The target was the cytoplasmic chaperone TorD from Enterobacterales.

Target sequence: MGKPMTTELSALKEAIALAGSQSELARRISKLTCTNVKQQQVWNWVNRSQKTPSKHVIAIESVTGVSRSKLRPDLYPS

Starting antibody Fv, with heavy (HC) and light (LC) chains each numbered sequentially: VH: EVQLAESGGGLVQPGGSLRLSCAASGFTFSRYDMHWVRQVTGNGLEWVSTITDDGSAYYSDSVKGRFTVSRENAKNALFLQINGLRAGDTAVYYCARDQLLAYSSLDLWGRGTLVTVSS VL: DIQMTQSPSSLSASLGDRVTITCRASQTVYTGLNWYQQKPGKAPKLLIYGASKLQIGVPSRFSGSGSGTDFTLTISSLQPEDFATYYCQQRGIGFPSTFGQGTRLEIK

The two are predicted to dock like this:
């Protein structure tokens, strides 16, 4: 039986789909936080870290509506 | 004072063209995505077009290929070139500002400009 | 496209009434739902963003709730200036954004 995808990674992928693309999520985070998040960083979150970086959790919630407790339940227990 | 003001509406024959303008004041226009939203008399709101702060343009399927959104950030101005007009394009056209911090909500609207396509 | 369905389409109410308007999305929009008020001859005005957050300058008798697909706008005690049409808007899954068809609130 294969290993199921974590809830954190699943929530991050939902946020990307809700934003429309990795590039659009990056653009909206950058505008909201006055930073320069690039598509490649979002790709790394999905494919390497497999979770939302803690510093962007609130911004991603604001952009997409995916809750902080779904994105990072270790940081924001419900 | 923070405001948006549309102009350029009017009466036009089918197949005709108009250029709508939206003048922004009281905020840093170049930092905001901007939208065009229209409303047919007695009907609901319909998104028309979005232009990002850096100039990427998006269109609803109903206007794609006929409408062109643009902006001149140095002039605090948003534009919508509307070509190939049809009876179904008769509406009040609003420009609206995308709120940076809040769920892409439209927190500032102009008063609208009426486009009438006569038969 | 995500379709937004409002109910009721129209509603008659008396001053002081508690009024509830609902909005249903065809698929989840999480908390990405905004509410607008529009009076005749005027542009829409943002009331609620992110399902439940009150826009600055909006009276506290307005509130929003819900997440996912089912959302509610509530006016706790109806005032004369609240007779208007109300629209929900999903925030744009990608692009485009979509609006509900509207709910017209009339004096009884």
């Amino acid at each position: 039986m294969g290993k199921p995808m974590t809830t954190e990674l699943s929530a991050l992928k939902e946020a990307i789909a809700l934003a429309g693309s990795q590039s659009e999520l990056a653009r909206r985070i950058s505008k909201l936080t006055c930073t320069n998040v690039k598509q490649q960083q979002v790709w790394n979150w999905v494919n390497r870290s497999q979770k939302t970086p803690s510093k962007h959790v609130i911004a991603i919630e604001s952009v997409t509506g995916v809750s902080r407790s779904k994105l990072r339940p270790d940081l924001y227990p419900s | 004072e923070v405001q948006l003001a549309e102009s350029g509406g009017g009466l036009v024959q089918p197949g005709g063209s108009l250029r709508l303008s939206c003048a922004a004041s009281g905020f840093t226009f170049s930092r905001y995505d901007m939208h065009w939203v229209r409303q047919v008399t007695g009907n609901g709101l319909e998104w028309v077009s979005t232009i990002t702060d850096d100039g990427s343009a998006y269109y609803s399927d109903s206007v794609k290929g006929r409408f062109t959104v643009s902006r001149e950030n140095a002039k605090n101005a948003l534009f919508l070139q509307i070509n190939g007009l049809r009876a179904g394009d008769t509406a009040v056209y609003y420009c609206a500002r995308d709120q940076l911090l809040a769920y892409s909500s439209l927190d500032l609207w102009g008063r609208g400009t009426l486009v009438t396509v006569s038969s | 496209d995500i379709q937004m369905t409002q109910s009721p389409s129209s509603l008659s109410a008396s001053l002081g009434d508690r009024v509830t308007i609902t909005c249903r999305a065809s698929q989840t929009v999480y908390t990405g739902l905004n509410w607008y008020q529009q009076k005749p001859g005027k542009a829409p005005k943002l009331l609620i963003y992110g399902a439940s957050k009150l826009q600055i300058g909006v009276p506290s008798r307005f509130s929003g709730s819900g997440s996912g697909t089912d959302f509610t706008l509530t006016i706790s005690s109806l005032q004369p200036e609240d007779f208007a049409t109300y629209y929900c808007q999903q925030r744009g899954i990608g692009f485009p954004s979509t609006f509900g068809q509207g709910t017209r609130l009339e004096i009884k």

All structures and binding outcomes described here were computational estimates, and none was measured experimentally.

## Round 1: HC D33Q and T52W

The HC mutations D33Q and T52W were together predicted to be deleterious. In the starting design, HC D33 formed salt bridges with target R27 and K31, while HC T52 lay against R27. The variant could not be placed reliably on the target. Lost charge pairing or crowding by tryptophan could each have been responsible, and the starting design remained the parent.

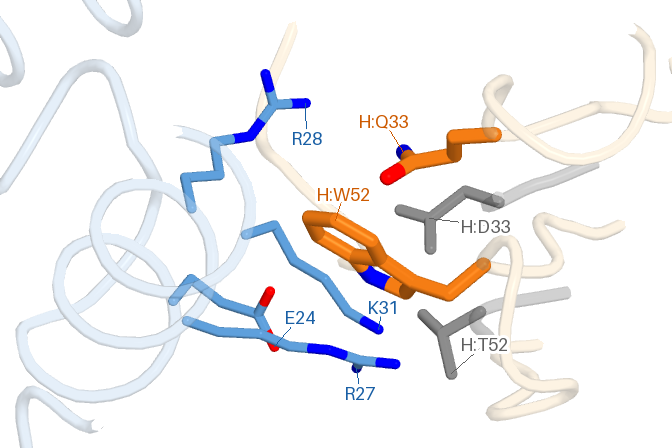
HC D33Q and T52W with target E24, R27, R28 and K31, showing old side chains in gray, new ones in orange and target residues in blue. Only one of the repeated predictions is pictured each time, with dashes for its possible hydrogen bonds; a bond that most other predictions lack is treated as absent in the text.

## Round 2: HC L100F, LC Y30K

Pairing HC L100F with LC Y30K was predicted to be damaging, and the parent was kept. HC L100 had only grazed target K31, whereas LC Y30 had rested on E14 and L18 in a target helix. No dependable binding mode emerged. Lysine might in principle pair with E14, but it lacks the broad ring with which tyrosine can cover a leucine.

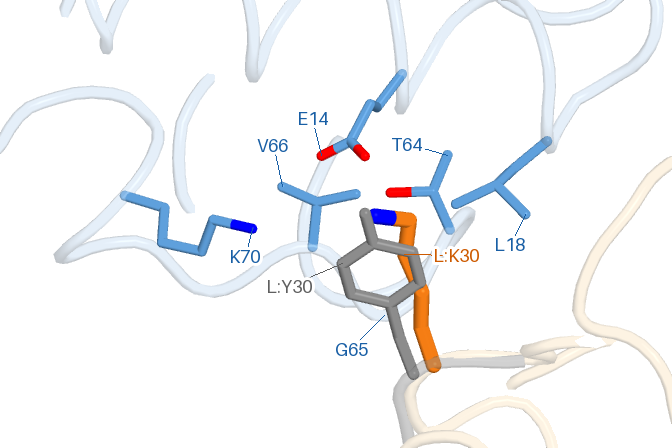
LC Y30K with target E14, L18, T64, G65, V66 and K70.

## Round 3: HC D53Y and S104D, LC Y30T

HC D53Y, HC S104D and LC Y30T were predicted to be deleterious as a set and were dropped. In the parent, HC D53 met target K31, HC S104 hydrogen-bonded to target R28, and LC Y30 covered target E14 and L18. The variant's placement was uncertain, so there was no evidence that the new aspartate paired with R28. Threonine may also have been too short to replace the tyrosine.

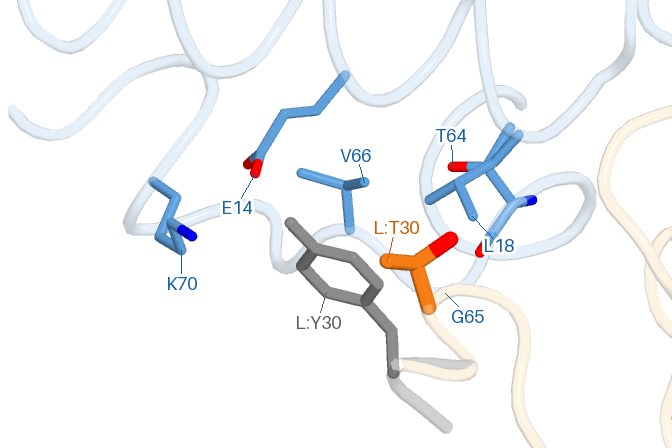
LC Y30T beside target E14, L18, T64, G65, V66 and K70.

## Round 4: HC L101K and Y103K

Two lysines in the third HC loop, L101K and Y103K, were predicted to be neutral. HC L101 had lightly touched target L32 and S62, and its replacement made a backbone-to-backbone hydrogen bond with target V63. HC position 103 exchanged contact with target G65 for A19 and R28, while LC I93 gained packing against target A17. The new contacts apparently offset what was lost without adding an advantage, and the parent stayed unchanged.

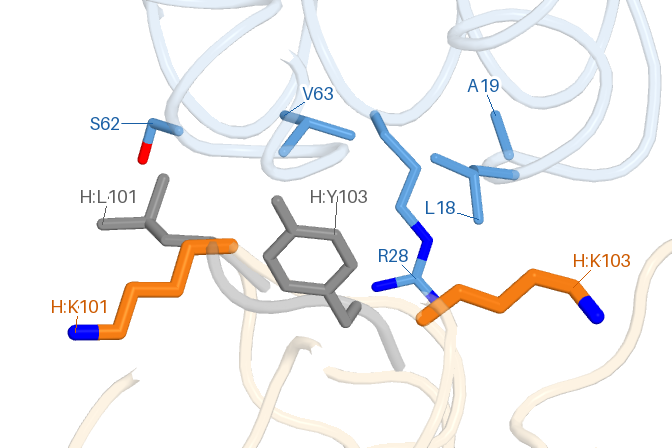
HC L101K and Y103K with target L18, A19, R28, S62 and V63.

## Round 5: LC Y30Q and G94Y

For LC Y30Q with LC G94Y, the predicted effect was damaging. Glutamine removed the ring that had lain on target E14 and L18, and tyrosine added bulk where LC G94 had just reached target G20. Either could have unsettled the complex, which no longer modelled convincingly. Neither mutation was retained.

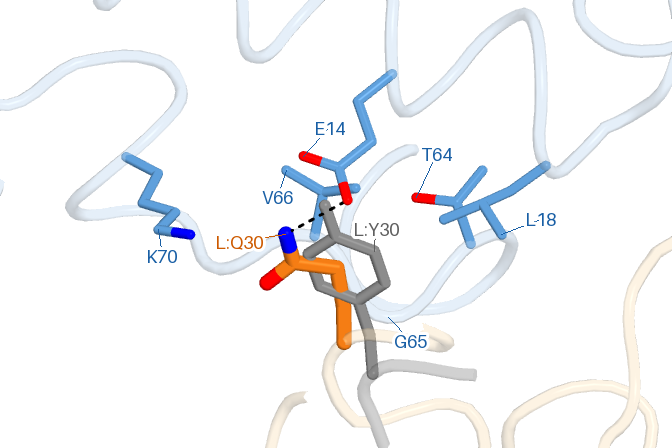
LC Y30Q with target E14, L18, T64, G65, V66 and K70.

## Round 6: HC D33W, LC G92P

HC D33W combined with LC G92P was predicted to be deleterious, leaving the parent in place. Tryptophan could not supply the charge that HC D33 had offered target R27 and K31. LC G92 had made marginal contact with target L18, and proline may have restricted its loop. Without a reliable structure for the variant, both explanations remained inferences.

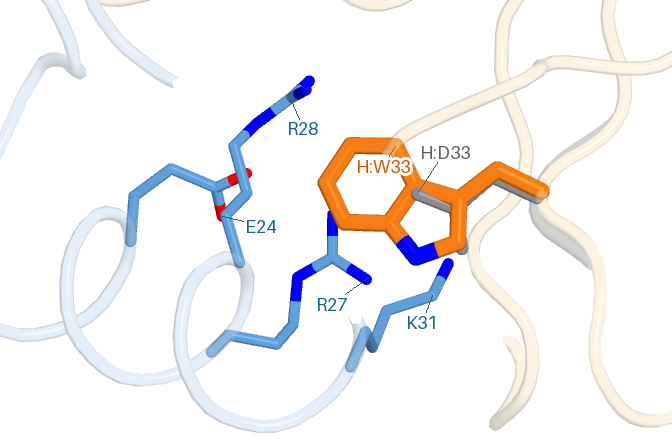
HC D33W with target E24, R27, R28 and K31.

## Round 7: HC D98W, LC V29N

The mutations HC D98W and LC V29N were predicted to be damaging and were set aside. HC D98 had only brushed target R28, and LC V29 had no persistent target contact. These sparse contacts did not explain why the variant lacked a well-defined binding mode, although a change in loop shape was possible.

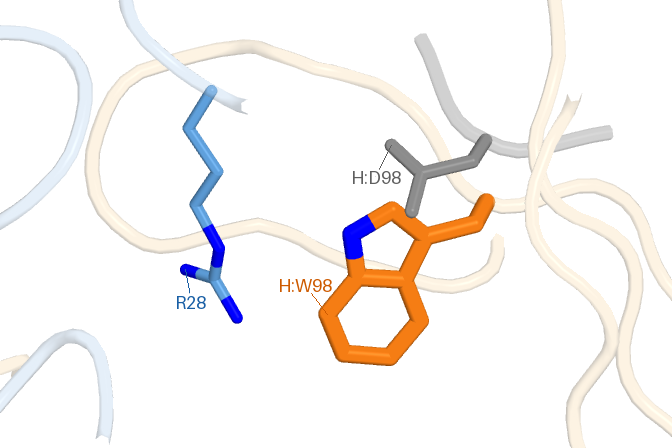
HC D98W with target R28.

## Round 8: HC Y58R and L101R, LC F95E

Together, HC Y58R, HC L101R and LC F95E were predicted to be beneficial, and this variant became the parent. Neither HC position 58 nor LC position 95 engaged the target steadily, before or after. HC position 101 shifted its light contacts from target L32 and S62 to S62 and V63.

The gains appeared at unchanged residues. HC L100 packed against target L32, HC Y103 formed a backbone-to-backbone hydrogen bond with target V63, and LC I93 met target A17. This suggested that the loops had settled differently, an effect attributable to no single mutation.

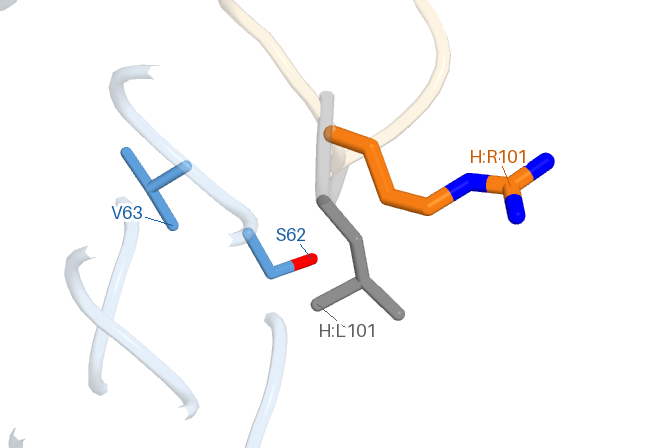
HC L101R with target S62 and V63.

## Round 9: HC D33Y and D53W, LC T31N

Against the new parent, HC D33Y, HC D53W and LC T31N were predicted to be strongly deleterious and were discarded. HC D33 had formed salt bridges with target R27, R28 and K31, despite the like charge of nearby E24. HC D53 had paired with target R27 and leaned on K31, while LC T31 only skimmed target L18 and T64. Removing both carboxylates from this basic patch was a plausible reason that no clear complex formed in the model.

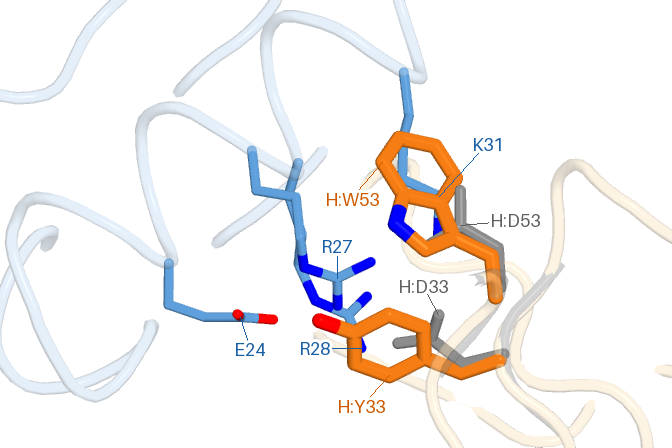
HC D33Y and D53W with target E24, R27, R28 and K31.

## Round 10: HC Y32K and S104N, LC Y30P

Introducing HC Y32K, HC S104N and LC Y30P was predicted to be severely damaging, so the parent stood. HC Y32 and S104 had made only glancing contact with target K31 and R28, respectively, but LC Y30 had spread across target E14, A17 and L18. Proline would remove that aromatic surface and constrain the backbone, though the variant's position was too uncertain to confirm this as the cause.

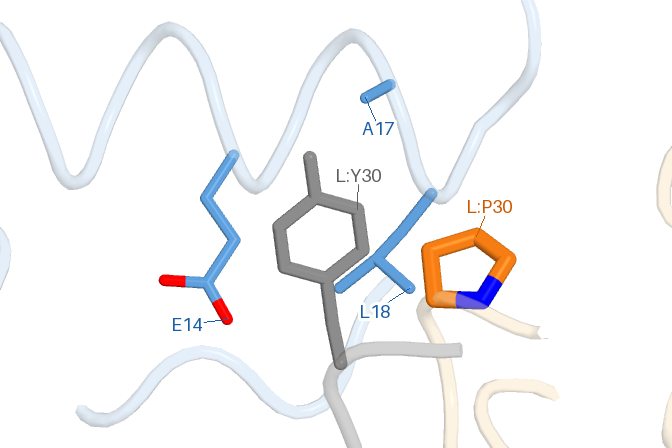
LC Y30P with target E14, A17 and L18.

## Round 11: HC D33N, LC T31Y

HC D33N with LC T31Y was predicted to be highly deleterious and was not carried forward. Asparagine kept roughly the shape of HC D33 but lacked the charge for its salt bridges to target R27, R28 and K31. The absence of a credible binding mode was consistent with a need for that charge. However, tyrosine might also have crowded target L18 and T64, which LC T31 had scarcely contacted.

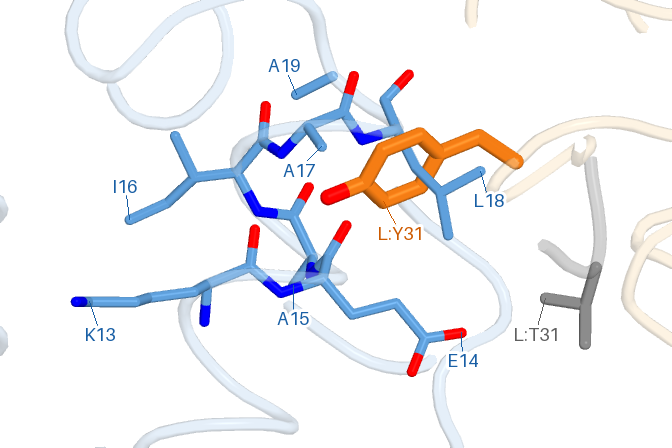
LC T31Y with the target segment from K13 to A19.

## Round 12: HC Y103F, LC T31L

For HC Y103F and LC T31L, the prediction was strongly damaging, and the parent was retained. HC Y103 had lain against target L18 and T64 and bonded through its backbone to V63, with LC T31 at the fringe of L18 and T64. Phenylalanine preserves both ring and backbone, so those contacts did not readily explain the variant's unresolved placement. The missing hydroxyl, the larger leucine or both may have mattered.

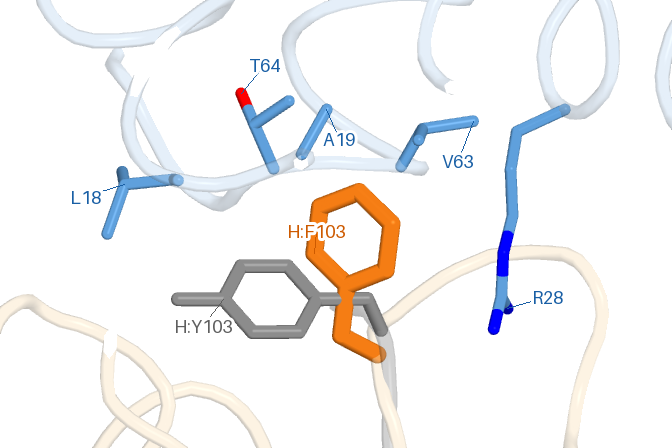
HC Y103F with target L18, A19, R28, V63 and T64.

## Round 13: HC Y103I, LC G32V

The pair HC Y103I and LC G32V was predicted to be severely deleterious and was dropped. Both original residues had adjoined target L18, the tyrosine closely and the glycine faintly. Branched side chains may have fitted poorly around it, but no trustworthy arrangement was obtained. Loss of the ring was not a sufficient explanation, since HC Y103K had been tolerated in round 4, albeit in another background.

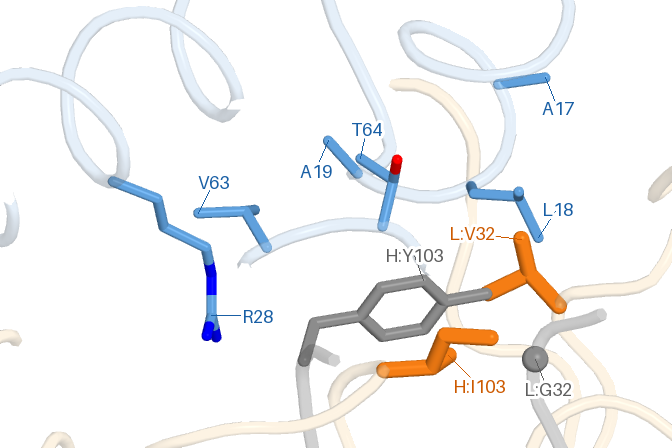
HC Y103I and LC G32V with target A17, L18, A19, R28, V63 and T64.

## Round 14: HC A102L, LC Y30K and T31G

HC A102L, LC Y30K and LC T31G were predicted to be highly damaging, and none was kept. The backbone of HC A102 had hydrogen-bonded to that of target S62, a close approach that leucine might hinder. The LC mutations removed the ring on target E14, A17 and L18 and the neighbouring threonine's slight contacts. The variant could not be positioned with confidence, and the effects could not be separated.

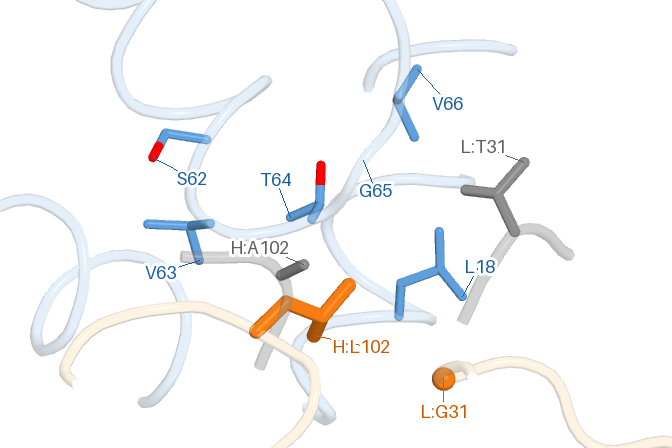
HC A102L and LC T31G with target L18 and S62 through V66.

## Round 15: HC S105A, LC I93S

Combining HC S105A with LC I93S was predicted to be advantageous, making this the next parent. HC position 105 had no lasting target contact in either form. LC I93 had packed against target A17 and L18, whereas serine only grazed A17. HC A102 gained packing on target T64, but HC L100 lost its packing on target K31 and L32, and HC Y103 lost its backbone bond to target V63. Given these losses, the contacts alone did not account for the improvement.

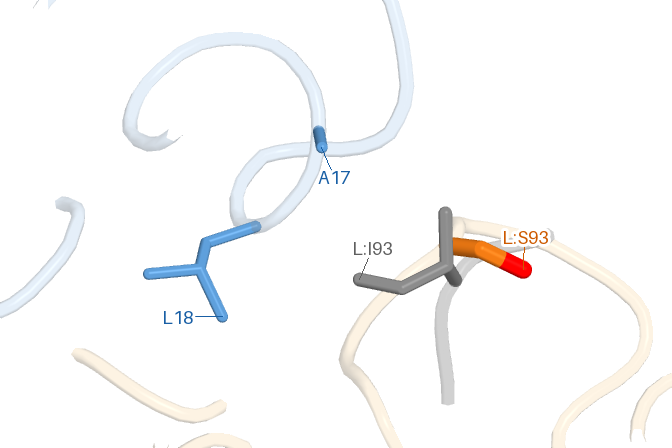
LC I93S with target A17 and L18.

## Round 16: HC L100G, LC T31S

HC L100G and LC T31S were jointly predicted to be beneficial, and both were kept. Glycine gave up the leucine's faint contact with target K31. Serine lightly touched target L18, whereas LC T31 in this parent had no steady partner. A salt bridge between HC D98 and target R28 was also lost. The smaller residues may have eased the fit of the loops, but no new contact clearly explained the gain.

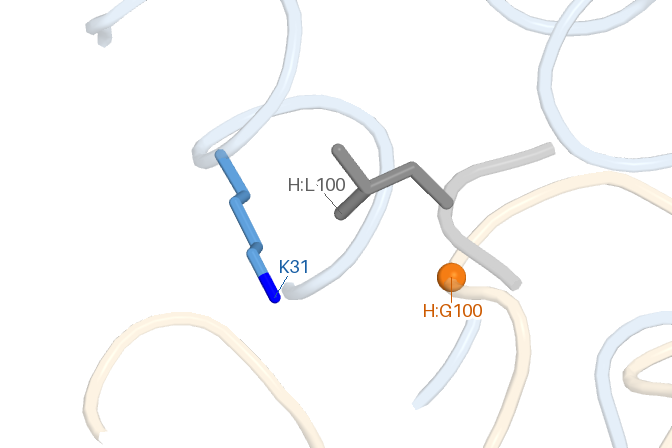
HC L100G with target K31.

## The resulting design and the target's preferences

The best design came from round 16 and carried HC Y58R, L100G, L101R and S105A with LC T31S, I93S and F95E. It was predicted to be far better than the starting design, although its modelled interface was only moderately certain.

Final sequence: VH: EVQLAESGGGLVQPGGSLRLSCAASGFTFSRYDMHWVRQVTGNGLEWVSTITDDGSARYSDSVKGRFTVSRENAKNALFLQINGLRAGDTAVYYCARDQGRAYSALDLWGRGTLVTVSS VL: DIQMTQSPSSLSASLGDRVTITCRASQTVYSGLNWYQQKPGKAPKLLIYGASKLQIGVPSRFSGSGSGTDFTLTISSLQPEDFATYYCQQRGSGEPSTFGQGTRLEIK

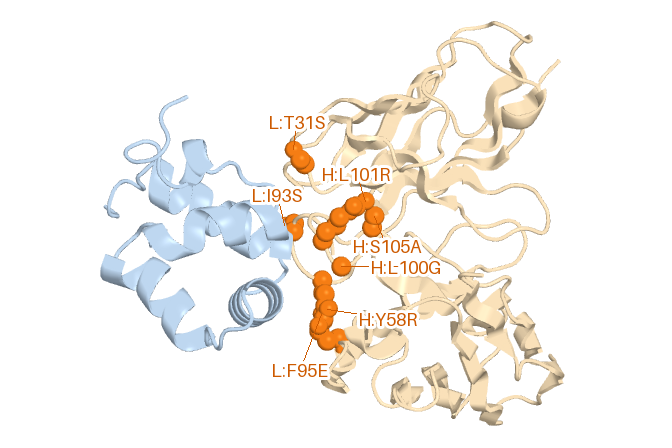
The whole final complex, with the target in pale blue, the binder in pale orange and side chains that differ from the start as orange spheres.

The predictions favored short acidic side chains facing the target's basic helical patch. In the final model, HC D33 formed a salt bridge with target R27, and HC D53 paired with R27 and K31. Around them, HC T52 lay against target R27, HC S104 hydrogen-bonded to target R28, and HC R31 made a backbone hydrogen bond to target K31. Like charges remained close, with HC D33 near target E24 and LC R91 near target R28.

On the less polar surface, the predictions favored tyrosine at LC 30, covering target E14, A17 and L18. Tyrosine at HC 103 met target L18 and G65, and the small HC A102 sat against target T64. Improvements left all these binder residues intact and came from combined changes around them, including smaller side chains at HC 100, LC 31 and LC 93.

The predictions disfavored every combination that removed the charge of HC D33 or D53, replaced LC Y30 or HC S104, enlarged LC T31, or substituted the glycines at LC 32, 92 or 94. Because no mutation was tried alone, these were patterns across variants, and together they favored keeping the acidic and aromatic contacts and avoiding added bulk near target L18.